# Side-chain swaps in a minibinder against the protease ESD4

The target was the ubiquitin-like-specific protease ESD4 from Ananas comosus.

Target sequence: MAFVSSDVINAYQNLLKEAEGDKCIYTTSFLYQTLGTAMSPEMFLVDITQERINEAKYWFIPLFDFEHWHLLAVDLQGGKYLHLSSIKNPKYNAGFEKACKFIGNYLQEHFSDLFGRRGTRPVDWEMINLEDIPMQDQSNDCAIFLLAYEEYLQKGRNLDFCQKDMTRRRGEIAAEFLRLFDT

Starting binder sequence: NKEIKKKYKELMKVAWSLLKGNDDDEFKKEFIKRGKKALKKLKDDDDDDDDDDFEELMKLLKKAQ

Here is the predicted structure of the unmutated complex.
Amino acid sequence: MAFVSSDVINAYQNLLKEAEGDKCIYTTSFLYQTLGTAMSPEMFLVDITQERINEAKYWFIPLFDFEHWHLLAVDLQGGKYLHLSSIKNPKYNAGFEKACKFIGNYLQEHFSDLFGRRGTRPVDWEMINLEDIPMQDQSNDCAIFLLAYEEYLQKGRNLDFCQKDMTRRRGEIAAEFLRLFDT
Amino acid sequence: NKEIKKKYKELMKVAWSLLKGNDDDEFKKEFIKRGKKALKKLKDDDDDDDDDDFEELMKLLKKAQ
């Protein structure tokens, strides 16, 4: 099965956003690509309002390092940064921590009144590498795992999928895209 | 309109990238059905810029069949 590009991730995130309303914030994969470059990452954050930050369960940010898609899930209500990666390797931690620092500074700078009222500082939130989550085998399915993490977290479901589900999930995601022709 | 046609091409490419190598006939049948529908819509419009999109979509459908 082919490696899955950012186009699939970004397109499916739009479907997840539309299906569940404003329960979660989804940022394109392009934000992470701009960190540490001359491009301004804030151009991908223009729609982030205090109302959305205050009400959203999670803020999902796709990460890409060493040919691997992994996920930052910002727990906006619990005040912590969650790392979800379908491959367990410490080399992905630096990218996760870099993204957390950017998001923490962004939240602190732009929403200090909100988090001040909550008695917390986003720059101090714990960075957690989640354990006991579904892992891929030697496959090209990391993007499909990323989208499954987002979908299950958004719905409040236990992460009870596995590698055996990924071929079916590819078909289901493709079917969702194909249903857009019916409009 | 031109944006609808571009959307069809992008959606078909994205869907095929997910289905390539999948042996589930149900999803491939749906891909072929929607691809044929998209080709018909591209053919019915008089926009000359659609020739490359039409050819690319035809190639994708040939691979799926």

All structures and outcomes below were predicted by computer, and none was tested by experiment.

## Round 1: R to E at position 34

In the binder's second helix, R34 lay against the target's L178 and F181 and formed a salt bridge with D182. Introducing E here left the predicted affinity about unchanged, and the starting design remained the running best.

E34 still touched L178, but it lost F181 and brought a negative charge close to D182. That even a charge reversal was tolerated suggested that this salt bridge contributed little.

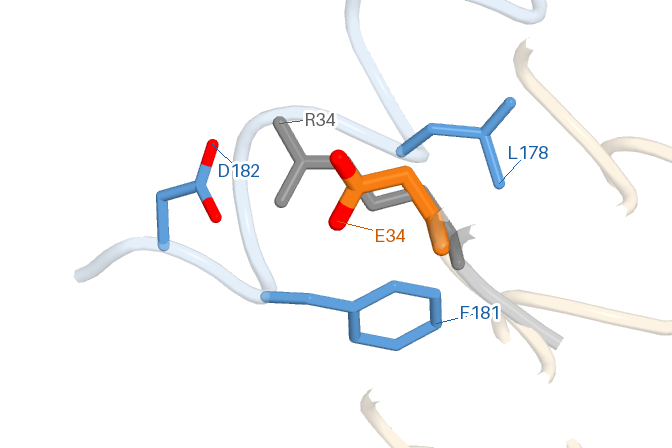
R to E at binder position 34, with the old side chain in gray, the new one in orange and the target's L178, F181 and D182 in blue. In every panel, a dashed line is a polar contact in that particular model; the description keeps to bonds found in a majority of the models.

## Round 2: N to V at position 22

The binder's N22, in the loop after the first helix, touched the target's M1 and hydrogen-bonded to the backbone of T167. Swapped into the running best, V was predicted to impair binding and was not kept.

The variant could not be placed reliably on the target. Valine has no side-chain group for that hydrogen bond, and its branching may also have suited the loop poorly.

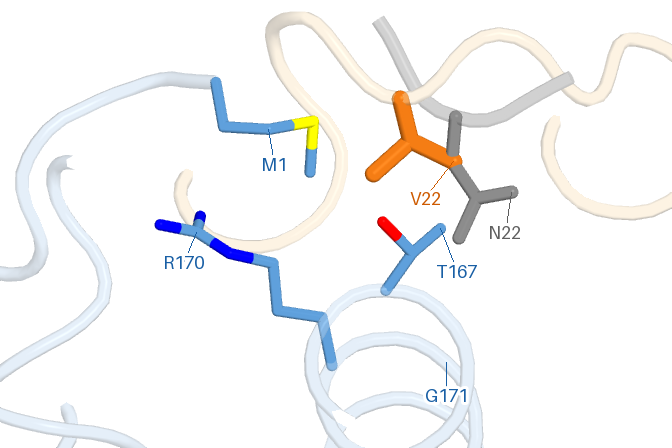
N to V at binder position 22, with the target's M1, T167, R170 and G171.

## Round 3: L to I at position 11

From the first helix, the binder's L11 met a hydrophobic patch formed by the target's F177, L180 and F181. The prediction placed the I variant above the running best, and it was carried forward.

I11 kept those partners and added L178. Isoleucine is the same size as leucine but branches nearer the backbone, which probably fitted the patch more closely. The binder's K37 lost its salt bridge to D182, another hint that pairing with this target residue was dispensable.

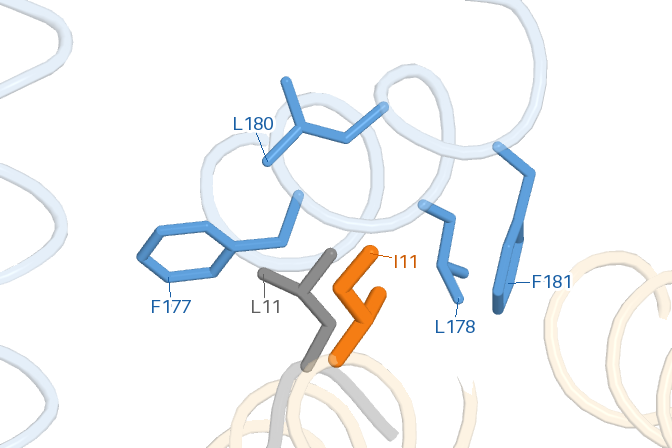
L to I at binder position 11, with the target's F177, L178, L180 and F181.

## Round 4: N to V at position 22, alongside I11

The loop swap was repeated in the new running best, again replacing the asparagine that touched the target's M1 and bonded to T167. For this variant, binding was expected to be far weaker, and N22 stayed.

Once more the binding arrangement was uncertain. The change at position 11 evidently did not make up for what asparagine supplied in the loop.

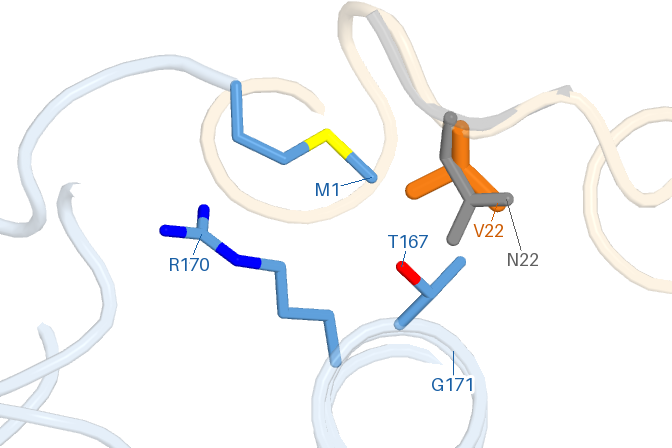
N to V at binder position 22 in the I11 design, with the target's M1, T167, R170 and G171.

## Round 5: E to R at position 30

E30, in the binder's second helix, only grazed the target's L178. Introducing R sharply decreased the predicted affinity, and the swap was discarded.

No trustworthy complex emerged, and so faint an original contact did not explain the loss. Reversing the charge may have disturbed the binder's own helix, which carried several lysines and an arginine nearby.

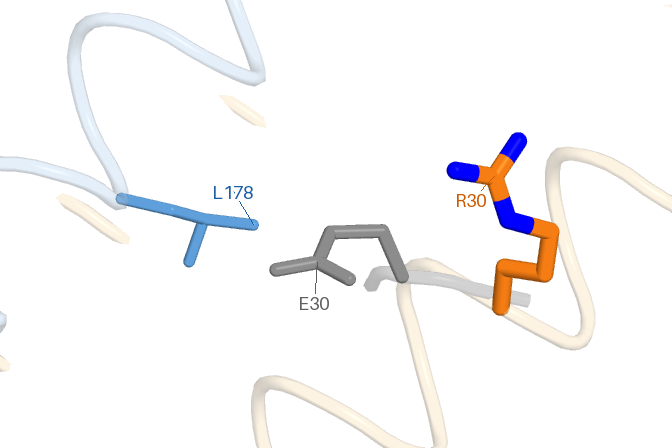
E to R at binder position 30, with the target's L178.

## Round 6: F to W at position 27

The ring of F27, in the binder's second helix, rested on the target's G171 and E172. In the model, W impaired binding relative to the running best, so F27 was retained.

W27 kept G171 but exchanged E172 for A175. Elsewhere, the binder's A38 reached F181, while F31 left L178 and N22 lost its hydrogen bond to T167. Glycine exposes a flat stretch of helix that suits a ring, but the larger indole seemed to fit only by shifting the binder.

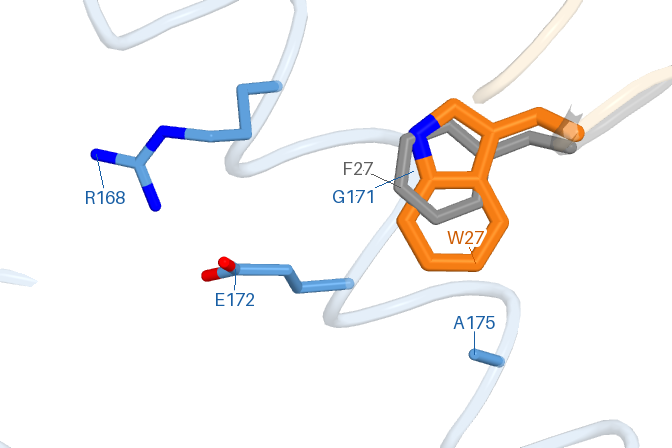
F to W at binder position 27, with the target's R168, G171, E172 and A175.

## Round 7: Y to F at position 8

Y8, in the binder's first helix, leaned against the target's F181. The prediction placed the F variant far below the running best, and it was dropped.

Its position on the target was left in doubt. The swap removed only a hydroxyl group, and the ring contact with F181 offered no explanation for so large an effect.

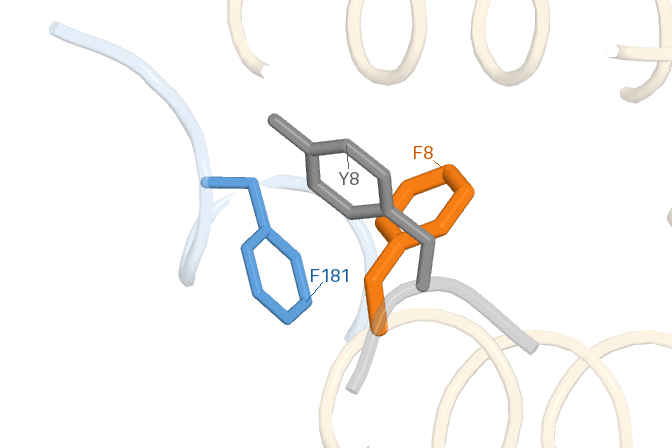
Y to F at binder position 8, with the target's F181.

## Round 8: L to F at position 19

Near the end of the binder's first helix, L19 touched the target's A174. With F in its place, binding was expected to be much weaker than the running best's, and the swap was rejected.

The model found no dependable fit. A small residue such as A174 lets helices approach closely, and the space beside it may have accepted leucine's shape but not a rigid ring.

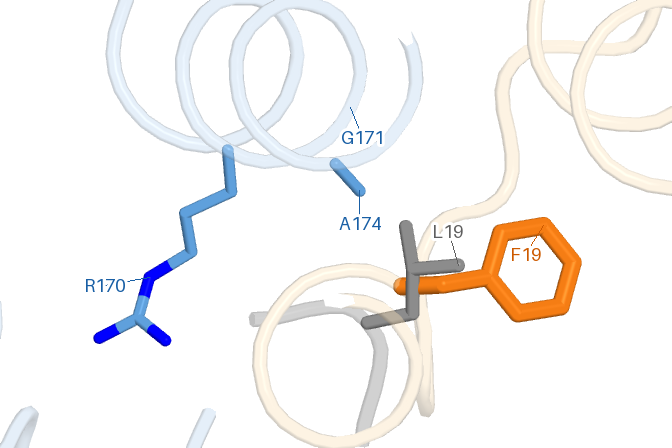
L to F at binder position 19, with the target's R170, G171 and A174.

## Round 9: F to T at position 27

This round returned to the binder's F27, which covered the target's G171 and E172. Introducing T decreased the predicted affinity, leaving the running best as it was.

T27 only brushed G171. The binder's first helix also shifted its contacts: M12 moved from F181 to L178, A15 moved from L178 to F177, and V14 gained D7. As with tryptophan, the bond from N22 to T167 disappeared. Since larger and smaller residues both had this effect, phenylalanine probably helped to seat the neighbouring loop.

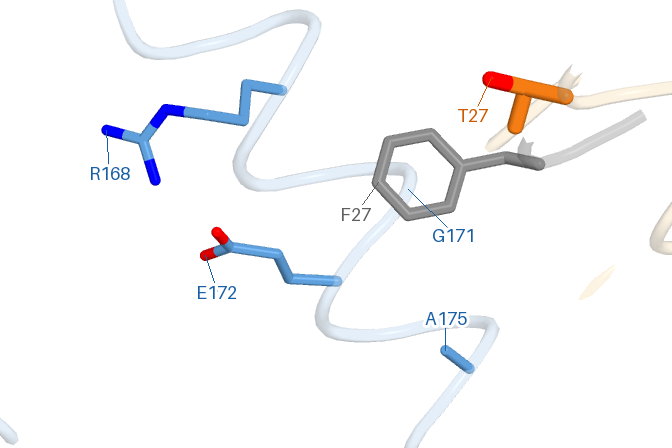
F to T at binder position 27, with the target's R168, G171, E172 and A175.

## Round 10: E to A at position 30

The binder's E30 had only marginal contact with the target's L178. Swapped into the running best, A was computed to weaken binding and was set aside.

A30 grazed L178 too, and the binder's A38 gained contact with F181, so the interface did not account for the decline. A stabilizing role for the negative charge within the binder would fit both this loss and the larger one with arginine, though that remained an inference.

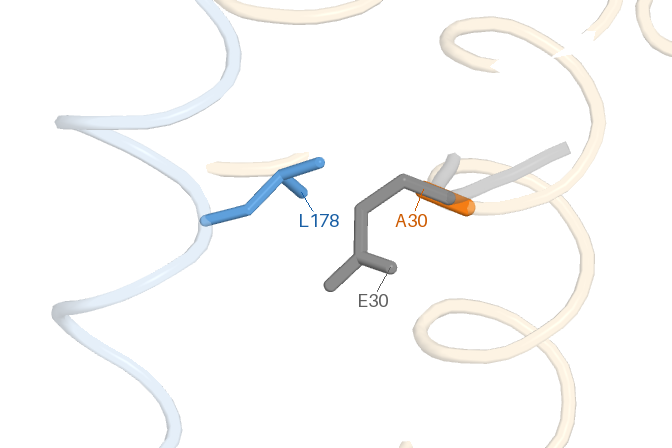
E to A at binder position 30, with the target's L178.

## Round 11: L to M at position 19

The binder's L19, lying against the target's A174, was next exchanged for methionine. The prediction put this variant well beneath the running best, by a wide margin, and leucine stayed.

No reliable complex was obtained. Both flexible methionine and rigid phenylalanine had now fared badly, so hydrophobicity alone appeared insufficient. Leucine's compact, branched shape was the likelier requirement.

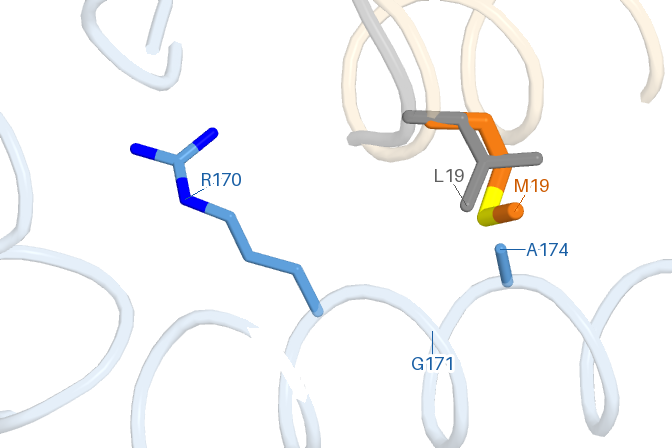
L to M at binder position 19, with the target's R170, G171 and A174.

## Round 12: N to H at position 22

Here histidine replaced the binder's N22, the loop residue that met the target's M1 and the backbone of T167. Binding was expected to be far weaker than the running best's, and the swap was not adopted.

The variant's placement was again uncertain. Histidine can form hydrogen bonds, but its ring is bulkier and presents them differently. Together with valine, it suggested that the site depended on asparagine's particular size and geometry.

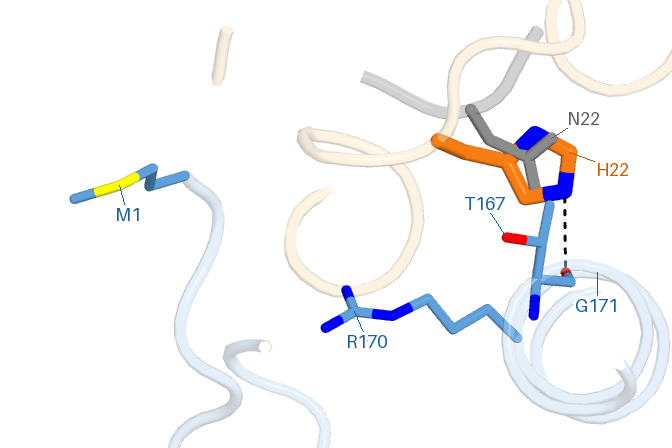
N to H at binder position 22, with the target's M1, T167, R170 and G171.

## Round 13: A to L at position 15

A15, in the binder's first helix, nestled against the target's A174 and L178. Introducing L greatly decreased the predicted affinity, and alanine was kept.

The model could not settle on a bound arrangement. Where a methyl group already reaches the opposing helix there is little spare room, and leucine probably forced the surfaces apart.

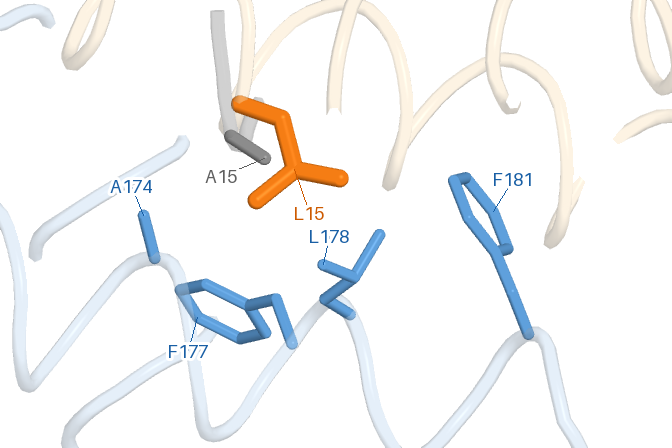
A to L at binder position 15, with the target's A174, F177, L178 and F181.

## Round 14: K to R at position 7

K7, early in the binder's first helix, made glancing contact with the target's L180 and T183. Swapped into the running best, R impaired the modelled binding and was not carried forward.

R7 lightly touched L180 and no longer reached T183. The charge was conserved, so its broader tip may have suited this edge less well, although such faint contacts gave little to go on.

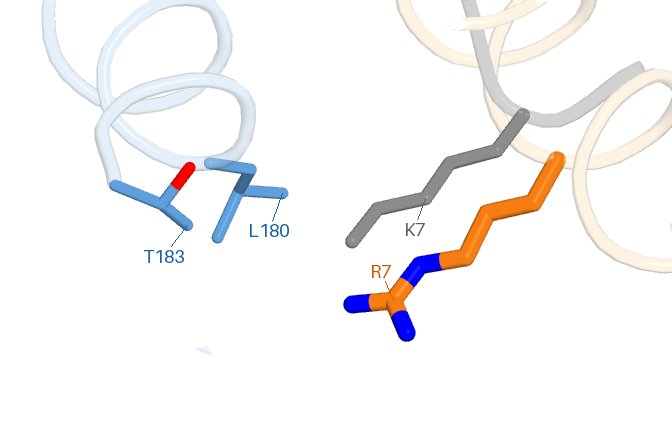
K to R at binder position 7, with the target's L180 and T183.

## Round 15: V to L at position 14

In the running best, V14 of the binder's first helix touched the target's V8 and F177. The prediction placed the L variant higher, and it became the running best, with I11 retained.

L14 held both contacts and extended to the target's D7 and A11. In the binder's second helix, R34 gained contact with R179, and A38 with F181. The longer side chain probably filled space that valine had left open, and leucine also favors a helix more than valine does.

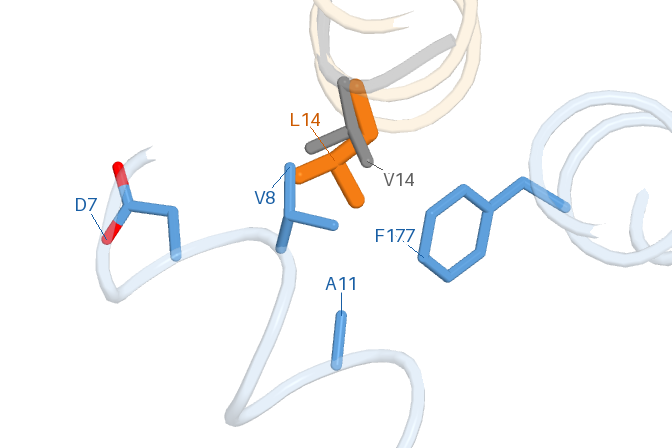
V to L at binder position 14, with the target's D7, V8, A11 and F177.

## Round 16: E to R at position 10

E10, in the binder's first helix, had no consistent contact with the target. For the R variant, binding was expected to be stronger than the running best's, and the swap was kept.

R10 only skimmed the target's D7 and A11. Replacing a negative charge with a positive one near D7 may have improved the electrostatics, but no salt bridge appeared and the contacts alone did not explain the gain.

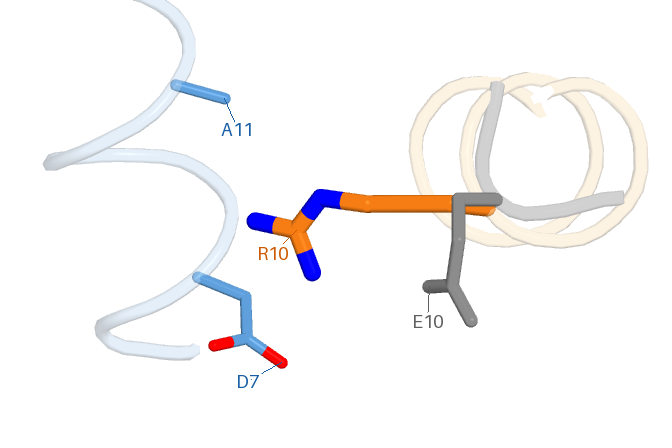
E to R at binder position 10, with the target's D7 and A11.

## The final design

The best design overall combined L to I at position 11, V to L at position 14 and E to R at position 10. It was predicted to bind far better than the starting design, with a confidently modelled interface.

Final binder sequence: NKEIKKKYKRIMKLAWSLLKGNDDDEFKKEFIKRGKKALKKLKDDDDDDDDDDFEELMKLLKKAQ

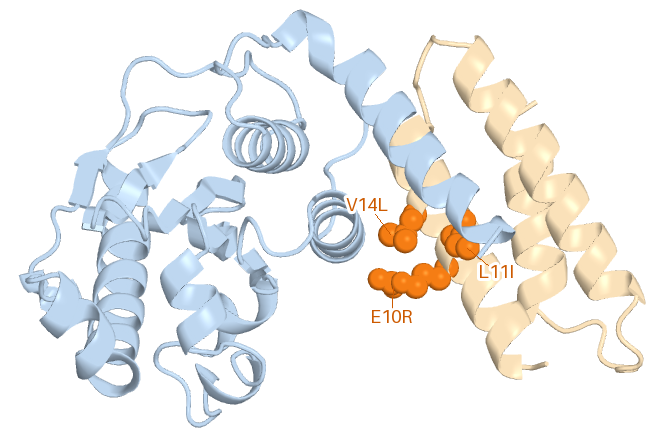
The whole final complex, with the target in pale blue, the binder in pale orange and the side chains that differ from the start as orange spheres.

## What this target wanted from a binder

The predictions favored a close hydrophobic fit along the target's helix from G171 to F181 and against the neighbouring V8 and A11. The binder's first helix carried most of it, with isoleucine at 11 against L178, L180 and F181, leucine at 14 reaching from F177 to A11, a small alanine at 15, and leucine at 19 over A174. Tyrosine was preferred to phenylalanine at 8, beside F181. L18 spanned the target's V4, V8, R170, I173, A174 and F177, though it was never varied, nor were the hydrophobic contacts M12 and F31.

Around this core, the models favored phenylalanine at binder position 27 over G171, and asparagine at 22 for the backbone of T167. They preferred lysine at 7, which in the final design hydrogen-bonded to T183 and the backbone of L180, along with arginine at 10 near D7 and glutamate at 30. Salt bridges to D182 seemed to matter little.

The predictions argued against adding bulk at 15, reshaping the side chains at 19, 22 or 27, and removing the negative charge at 30. Even conservative swaps and swaps at lightly touching positions could be costly, and extra hydrophobic bulk helped only at 14, where there appeared to be room for it.